# Mutations in a nanobody directed at a Lactobacillaceae prophage protein

Target, a prophage protein from Lactobacillaceae: MIKIYRKTATIKAKQFDGSTEMIERYDMGFQLAPNGKGGAIIKTLEGDLLVHIGDWIATGVNGEHWAIADDVFKKAYAELPVISRMYADTIEEFKANHYRLSEMFDDWDWGYAEQELIARAWLDGYTVEEDK

Starting nanobody, numbered sequentially along the chain: QVQLQESGGGLVQPGGSLRLSCAASGRTVSDDWLSWFRQAPGKEREFVAVALPGGSPRFYADSVQGRFTVSRDDAKNTVYLQMNSLKPEDTAVYYCAIVVVLRGGDLEYYWGQGTQVTVSS

Predicted starting complex, target first:
């Protein structure tokens, strides 16, 4: 029986904009051809990979890079919820003490969008807003 | 209308130097990739060098690395190629190109007319 699975691992990715800053960040090279094919490349152990503007450069756990076309990326990936430190601490407290998820929502005056955000953060993981 | 005019080509002995210039009109090139290509008789046109916008990366074909230097003067709308330690294998017509990066990632090239470089013993 075929069953449906979802990947649980996260990736870091940035959309390539052709800027000098990104080319330096990813130690990219160039392959330019007179037929209009070419551009910046990522150097890999298996060879050079062409990266088009609009592709997403993903970074693996060992620092390896690869490219994902924009339409593929948008269908397969969503940014993790970004939440406050207060909400993050609350989620971790409730998980650690095995409190009911429903009780967490009862403690705060949540709007609809906040409820959805926090529920996704609980289930899928999150990142915390950077402190200034 | 975008127009490019190369200059500075000529005949030089092996080990000599030449400096190519390419002046652009009809477009401000400050945001474009500025590049040089070359075409030897009976061969396909090949990449030589590219200067990215801003003050940083310059990239070269392996065959010219360390001998050629590309530079740009955006105020004059001009790209240069300093060619040192020239070899007979460098004999070709040299073309400058403006490479415009289009939305969606495609490249659009505007080509110059070319300038002949001949390195002969």
């Amino acid at each position: 029986m075929i069953k449906i699975y979802r990947k649980t691992a996260t990736i870091k990715a940035k959309q390539f904009d052709g800027s000098t800053e990104m080319i330096e960040r990813y130690d990219m090279g160039f392959q330019l051809a007179p037929n209009g094919k070419g551009g910046a490349i990522i150097k890999t152990l298996e060879g050079d990979l062409l990266v088009h503007i609009g592709d997403w450069i993903a970074t693996g756990v060992n620092g390896e890079h690869w490219a994902i076309a924009d339409d593929v990326f948008k269908k397969a990936y969503a940014e993790l919820p970004v939440i406050s430190r207060m909400y993050a601490d609350t989620i971790e407290e409730f998980k650690a003490n095995h409190y009911r998820l429903s009780e967490m929502f009862d403690d705060w005056d949540w709007g609809y969008a906040e409820q959805e955000l926090i529920a996704r953060a609980w289930l899928d993981g999150y990142t915390v807003e950077e402190d200034k | 209308q975008v127009q490019l005019q190369e200059s500075g080509g000529g005949l030089v002995q092996p080990g000599g130097s030449l400096r190519l210039s390419c002046a652009a009109s009809g477009r401000t090139v400050s945001d474009d990739w500025l590049s040089w290509f070359r075409q030897a008789p009976g061969k396909e046109r090949e990449f030589v060098a590219v200067a990215l916008p801003g003050g940083s990366p310059r990239f070269y074909a392996d065959s010219v690395q360390g001998r050629f230097t590309v530079s740009r003067d955006d105020a004059k709308n001009t790209v240069y190629l300093q060619m040192n330690s020239l070899k007979p294998e460098d004999t070709a017509v040299y073309y400058c190109a403006i490479v415009v990066v289009l939305r969606g990632g495609d490249l659009e090239y505007y080509w110059g007319q070319g300038t002949q470089v001949t390195v002969s013993s």

All structures and binding effects described here were computed, not measured.

Variant 1. The mutation L107V shortened a CDR3 leucine that lay against target G38. The predicted verdict was an impaired binder, and the starting design remained the incumbent. The variant could not be placed reliably on the target, so its contacts gave no explanation. Valine branches close to the backbone and may have lacked the reach to cover the target's glycine.

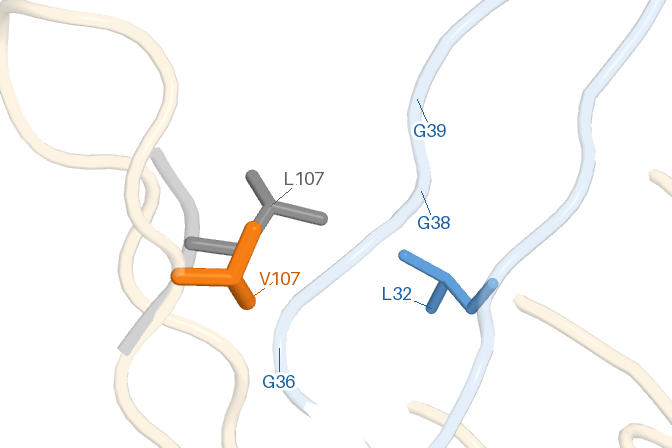
L107V beside target L32, G36, G38 and G39, with the old side chain in gray, the new one in orange and target residues in blue. Throughout, dashed lines are the polar contacts of just the one model drawn; the text counts only contacts that most of the models share.

Variant 2. W33L and Y109Q replaced two aromatic residues. In CDR1, W33 touched target F30, L32 and G39; in CDR3, Y109 touched target A33 and G36 and hydrogen-bonded to the A33 backbone. The calculation indicated that binding would probably be compromised relative to the incumbent. No dependable binding mode emerged. The loss of broad ring surfaces was a plausible cause, although neither mutation could be blamed separately.

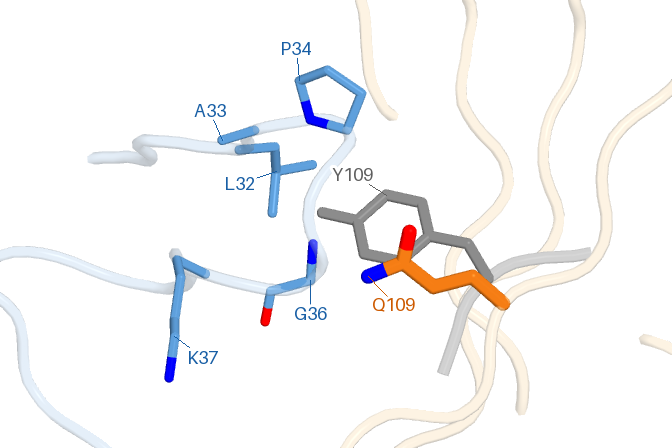
Y109Q near target L32, A33, P34, G36 and K37, with the variant laid onto the earlier design's pose.

Variant 3. P57L changed a CDR2 proline resting on target T20 and E24, while V99I enlarged a CDR3 valine with no persistent target contact. In summary, the pair was a predicted improvement, and it became the incumbent. L57 kept the proline's contacts and added target I23, and I99 reached target L32. The added nonpolar contact probably outweighed the loss of a hydrogen bond from binder S56 to target E24, though each mutation's share was unknown.

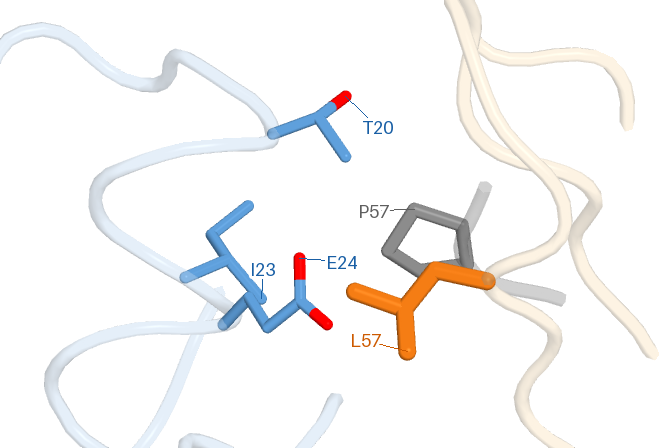
P57L beside target T20, I23 and E24.

Variant 4. I99W and L107M altered two CDR3 residues, of which I99 met target L32 and L107 now only grazed target G36 and G38. The modelled grip on the target loosened greatly, and the incumbent stood. The variant's position on the target was uncertain. Tryptophan may have been too bulky for the space beside target L32, but a cost from the flexible methionine could not be excluded.

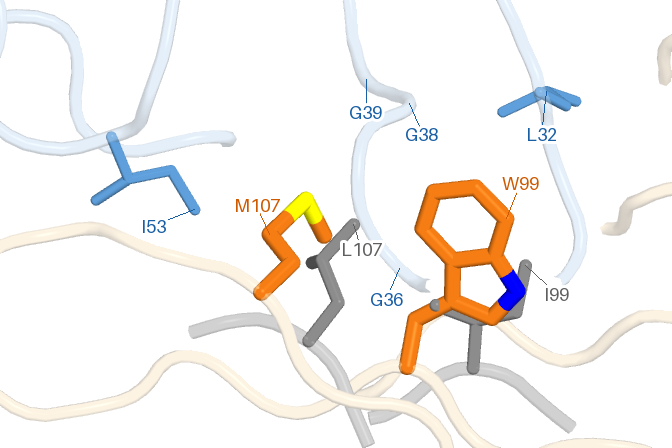
L107M and I99W with target L32, G36, G38, G39 and I53.

Variant 5. Y109F removed the hydroxyl from the tyrosine that hydrogen-bonded to the backbone of target A33 and lay against target G36. Predicted affinity fell into the compromised class, below that of the incumbent. F109 preserved the G36 contact but lost the hydrogen bond. Since the ring was unchanged, the comparison suggested that the hydroxyl made a useful polar contact.

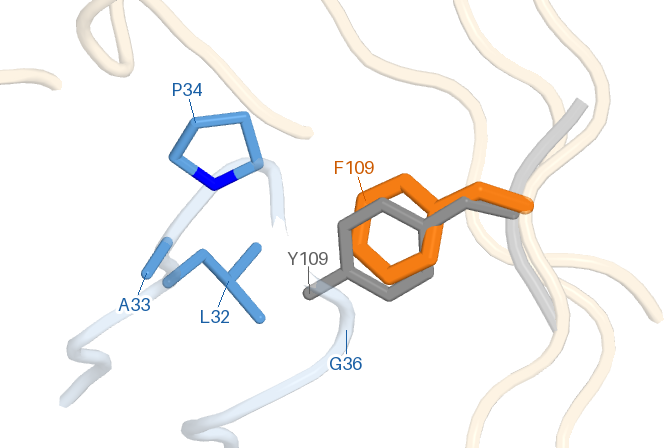
Y109F beside target L32, A33, P34 and G36.

Variant 6. L52G removed a CDR2 side chain that touched target T20, I23 and F30. When binding was computed, the result was a large loss relative to the incumbent. No trustworthy arrangement of the complex was found. Glycine would leave the nonpolar surface of target I23 and F30 less covered and make the loop more flexible, and either effect could have contributed.

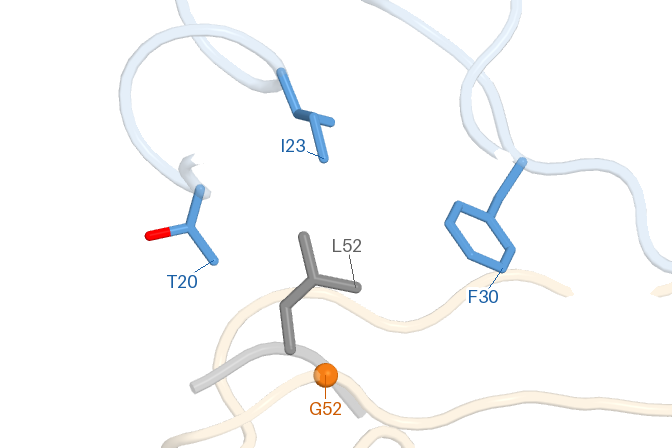
L52G beside target T20, I23 and F30.

Variant 7. Y109I put a branched aliphatic residue in place of the tyrosine that touched target G36 and bonded to the target's A33 backbone. The computed verdict was an impaired binder, and the incumbent was retained. Like phenylalanine, isoleucine kept the G36 contact without the hydrogen bond. Hydrophobic bulk alone thus appeared insufficient at this position.

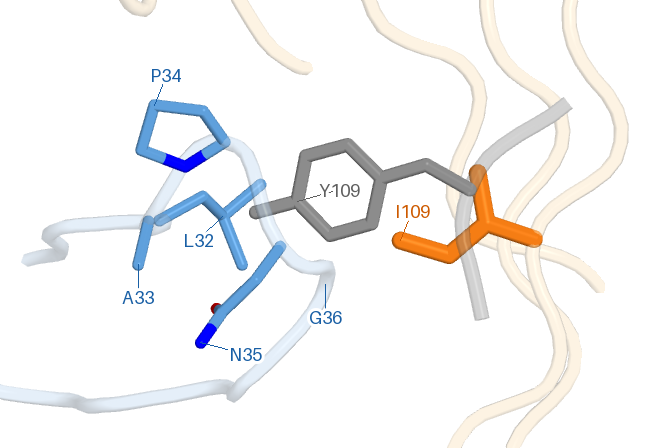
Y109I beside target L32, A33, P34, N35 and G36.

Variant 8. L57Q exchanged the leucine on target T20, I23 and E24 for a polar residue of similar size. With this mutation, binding was expected to be poorer than the incumbent's. Q57 still met T20 and E24 but no longer I23. Binder V50 also lost target F30, and binder F59 lost target I23, which suggested that the amide disturbed a nonpolar cluster shared by several CDR2 residues.

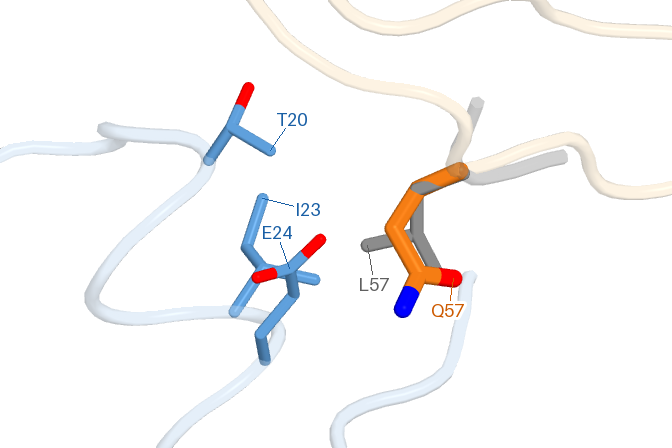
L57Q beside target T20, I23 and E24.

Variant 9. G54N and G105D gave side chains to two binder glycines. G54 in CDR2 had no regular target contact, and G105 in CDR3 brushed target I53. The prediction amounted to an improvement, and both mutations passed into the new incumbent. N54 only skimmed target T20 and D105 held no lasting contact, but binder W33 gained target I23 and binder V101 gained target G18. The benefit was possibly indirect, since replacing glycine restricts a loop and can position its neighbours. The two mutations were not separated.

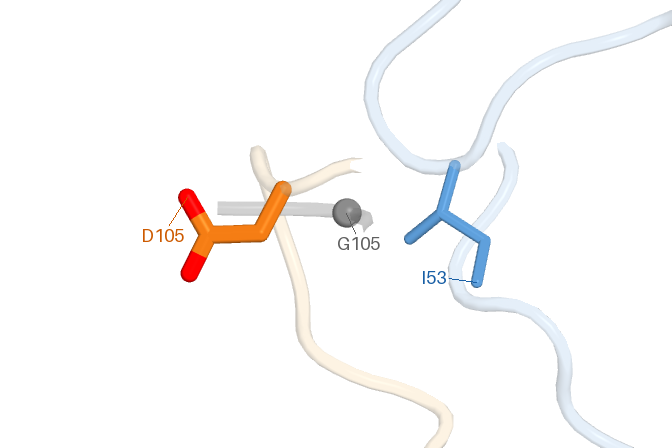
G105D near target I53.

Variant 10. L57W enlarged the leucine, which now touched target T20 and E24, and R103V shortened a CDR3 arginine lying against target I53. The predicted grip loosened markedly, so neither was kept. Both new residues retained those contacts. Binder W33, however, lost target I23 and a hydrogen bond to the backbone of target G18 while gaining target L32, and binder F59 also lost I23. The large ring at 57 may have displaced the cluster, although removal of the arginine could also have mattered.

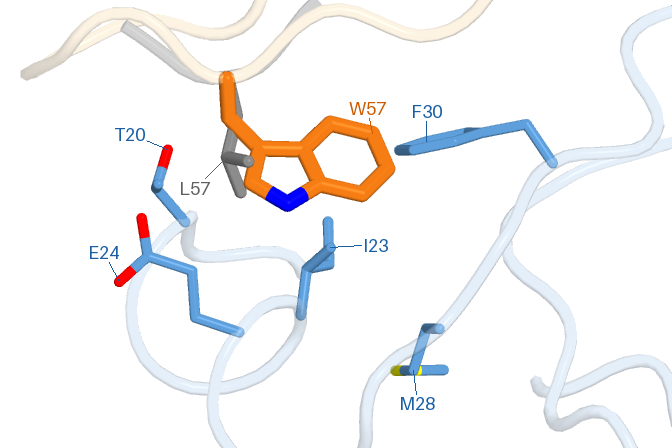
L57W with target T20, I23, E24, M28 and F30.

Variant 11. V101K and L102I changed adjacent CDR3 residues. V101 touched target G18 and I53, and L102 made only glancing contact with that I53. Computed affinity was essentially unaltered, and the incumbent stayed. K101 kept the valine's contacts and added a hydrogen bond to the G18 backbone, while I102 remained peripheral. Binder R103 came close to the like-charged target K74. That repulsion, or the cost of immobilizing a lysine, may have offset the new bond.

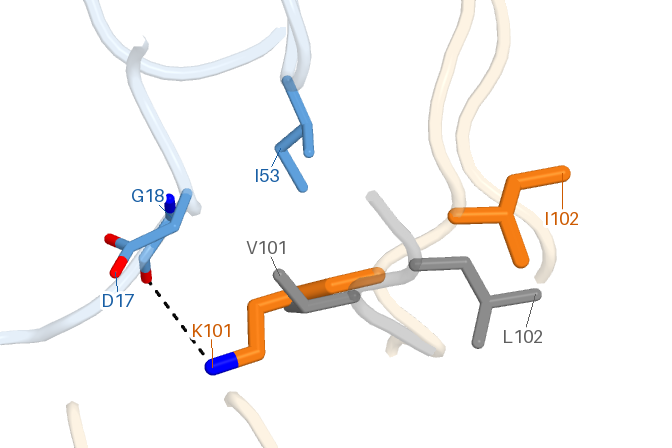
V101K and L102I near target D17, G18 and I53.

Variant 12. L102K placed a positive charge where leucine had just skirted target I53. Modelled binding showed a gain over the incumbent, which this variant replaced. K102 had equally little contact, but binder L107 settled against target G36 and G38. Binder V101 lost target I53, and binder R103 approached target K74. Lysine may have suited an exposed position and allowed the loop to shift, but its own contacts did not explain the gain.

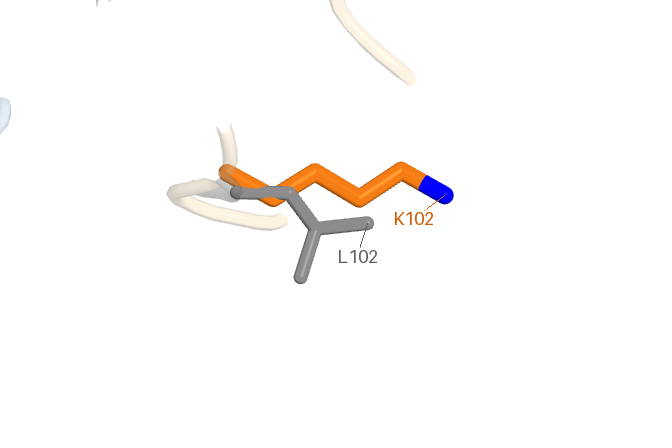
L102K, with no target residue close enough to be drawn.

Variant 13. L57P and D105G restored two starting residues. L57 touched target T20 and E24, and D105 had by now come to rest on target H52. The predicted verdict was a severely impaired binder, and the incumbent was unchanged. P57 kept the leucine's contacts, whereas G105 left H52 and only brushed target I53. Binder L52 lost target T20 and binder L107 lost target G38, although binder V101 regained I53. Both loops seemed to sit less well, and the loss could not be assigned to either reversion.

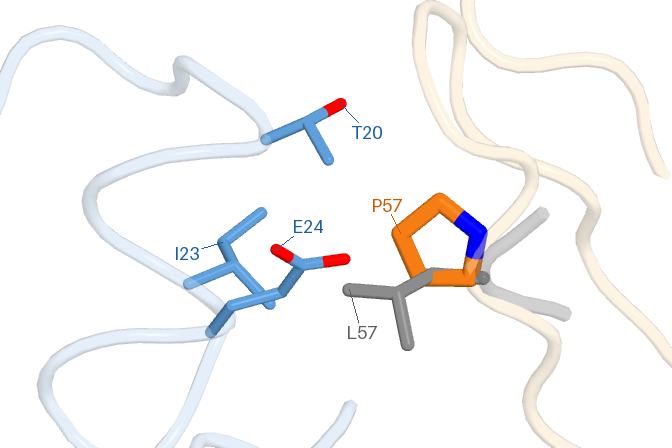
L57P beside target T20, I23 and E24.

Variant 14. K102S shortened the lysine at the fringe of target I53, and G104Q replaced a CDR3 glycine that formed a backbone-to-backbone hydrogen bond with the same residue. According to the calculation, binding would probably be left about as it was, and the incumbent remained. S102 stayed marginal and Q104 made no consistent contact. Binder D105 lost target H52, and binder L107 lost target G38. The contacts did not account for the even result, which cautioned against treating either the lysine's charge or the glycine's bond as essential.

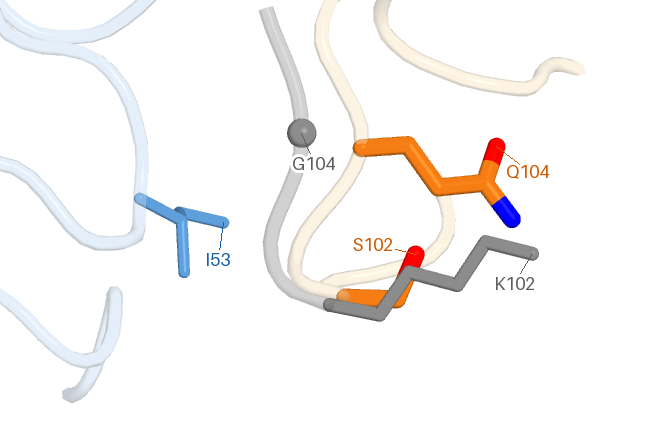
G104Q and K102S near target I53.

Variant 15. G104R introduced a long, positive side chain at the glycine bonded to the backbone of target I53. The predicted result was a setback from the incumbent. R104 gave up that bond and formed a salt bridge with target D70, but also lay near the positive target K74. Binder R103, D105 and L107 lost contact with target D70, H52 and G38, respectively, while binder W33 gained target L32. As glutamine had been tolerated alongside K102S, the arginine probably suffered from charge repulsion and from competing with R103 for the same carboxylate.

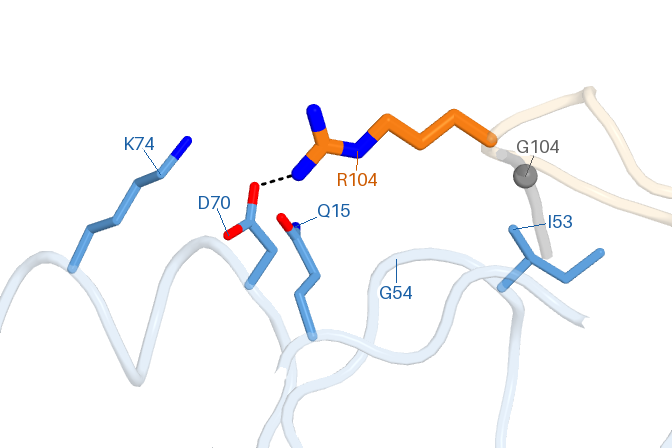
G104R with target Q15, I53, G54, D70 and K74.

Variant 16. W33N and L52Y changed two residues that shared target I23 and F30. W33 also touched target G18 and I53 and hydrogen-bonded to the G18 backbone, and L52 also touched target T20. The computed grip became much looser than the incumbent's. The variant had no well-defined placement on the target. Asparagine would supply little of tryptophan's nonpolar surface and tyrosine might crowd the leucine's space, but their separate effects were unresolved.

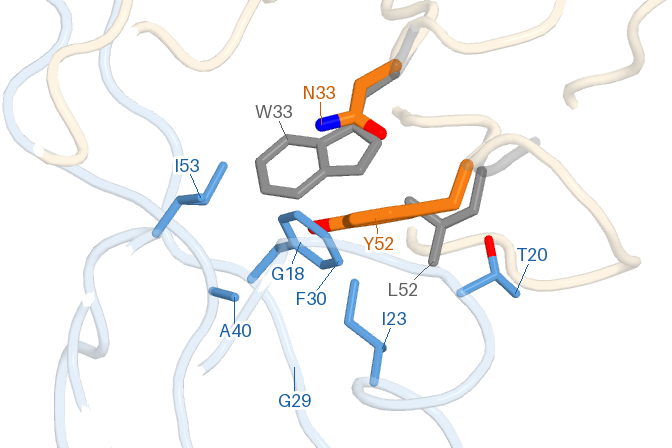
L52Y and W33N near target G18, T20, I23, F30 and I53, with the variant laid onto the earlier design's pose.

Variant 17. D105G removed the side chain on target H52. It was paired with L107P, at a leucine that covered target G36 and G38 and shared a backbone hydrogen bond with G36. Predicted affinity was heavily compromised, and the pair was discarded. Both new residues made only faint contacts, and the hydrogen bond disappeared. Binder V101 traded target G18 for I53, and binder R103 withdrew from target D70 and K74. Proline has no backbone NH to donate and glycine adds flexibility, so either could have unsettled CDR3.

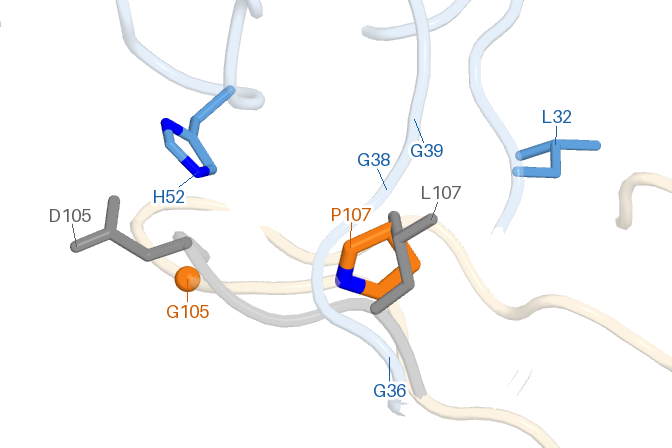
L107P and D105G with target L32, G36, G38, G39 and H52.

Variant 18. F59L replaced a CDR2 ring that spanned target I23, G29 and F30. In the model, binding showed a loss relative to the incumbent. L59 kept G29 and F30 but not I23, while binder L57 shifted from target E24 to I23. Leucine was apparently too small to bridge the patch, and its neighbour's adjustment did not compensate.

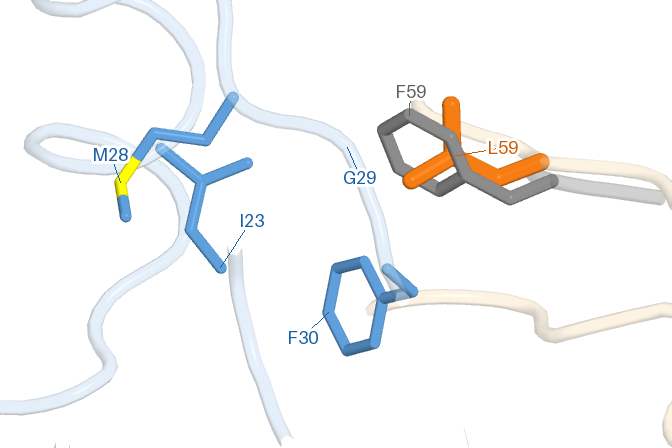
F59L beside target I23, M28, G29 and F30.

The best design overall was variant 12, which carried G54N, P57L, V99I, L102K and G105D. It was predicted to bind far better than the starting nanobody, and its interface was modelled with confidence.

Its sequence was: QVQLQESGGGLVQPGGSLRLSCAASGRTVSDDWLSWFRQAPGKEREFVAVALPNGSLRFYADSVQGRFTVSRDDAKNTVYLQMNSLKPEDTAVYYCAIIVVKRGDDLEYYWGQGTQVTVSS

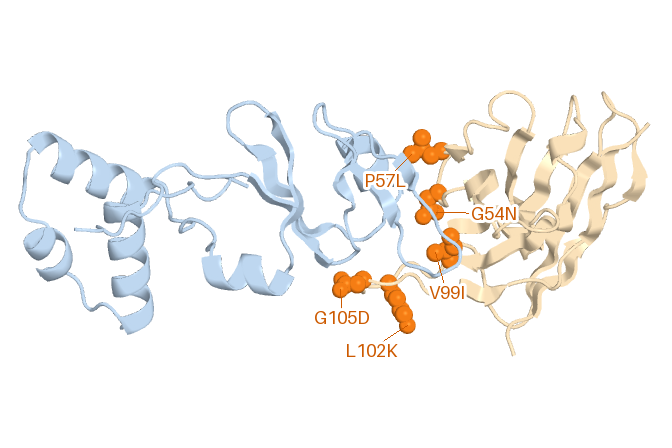
The whole final complex, with the target in pale blue, the binder in pale orange and the side chains that differ from the start as orange spheres.

Taken together, the predictions favored close, largely nonpolar coverage of target T20, I23 and F30. Binder W33, L52 and F59 supplied it, with V50 and L57 alongside. The preferred pattern was aromatic rings at 33 and 59 and leucines at 52 and 57, although W33 was only ever changed together with another residue.

The target's loop from L32 to G38 called for both nonpolar contact and backbone recognition. The binder's framework residues F37, R45, F47 and W111, which were never varied, lay against target L32 to P34, and binder I99 added contact with L32. The predictions favored tyrosine at 109 for its hydrogen bond to target A33, and leucine at 107 over target G36 and G38.

The middle of CDR3 provided the charged contacts, with salt bridges from binder R103 to target D70 and from binder D106 to target K37. Lysine was favored over leucine at the peripheral position 102. N54 and D105 were favored as a pair, and both variants that restored glycine at 105 were predicted to be far worse, though each carried another mutation.

The predictions argued against removing the side chain at 52, shrinking 59 or 107, putting glutamine at 57, dropping the hydroxyl at 109, and adding an arginine at 104 near target K74. Tryptophan at 57 or 99 and proline at 57 or 107 were also suspect, on the less direct evidence of paired mutations.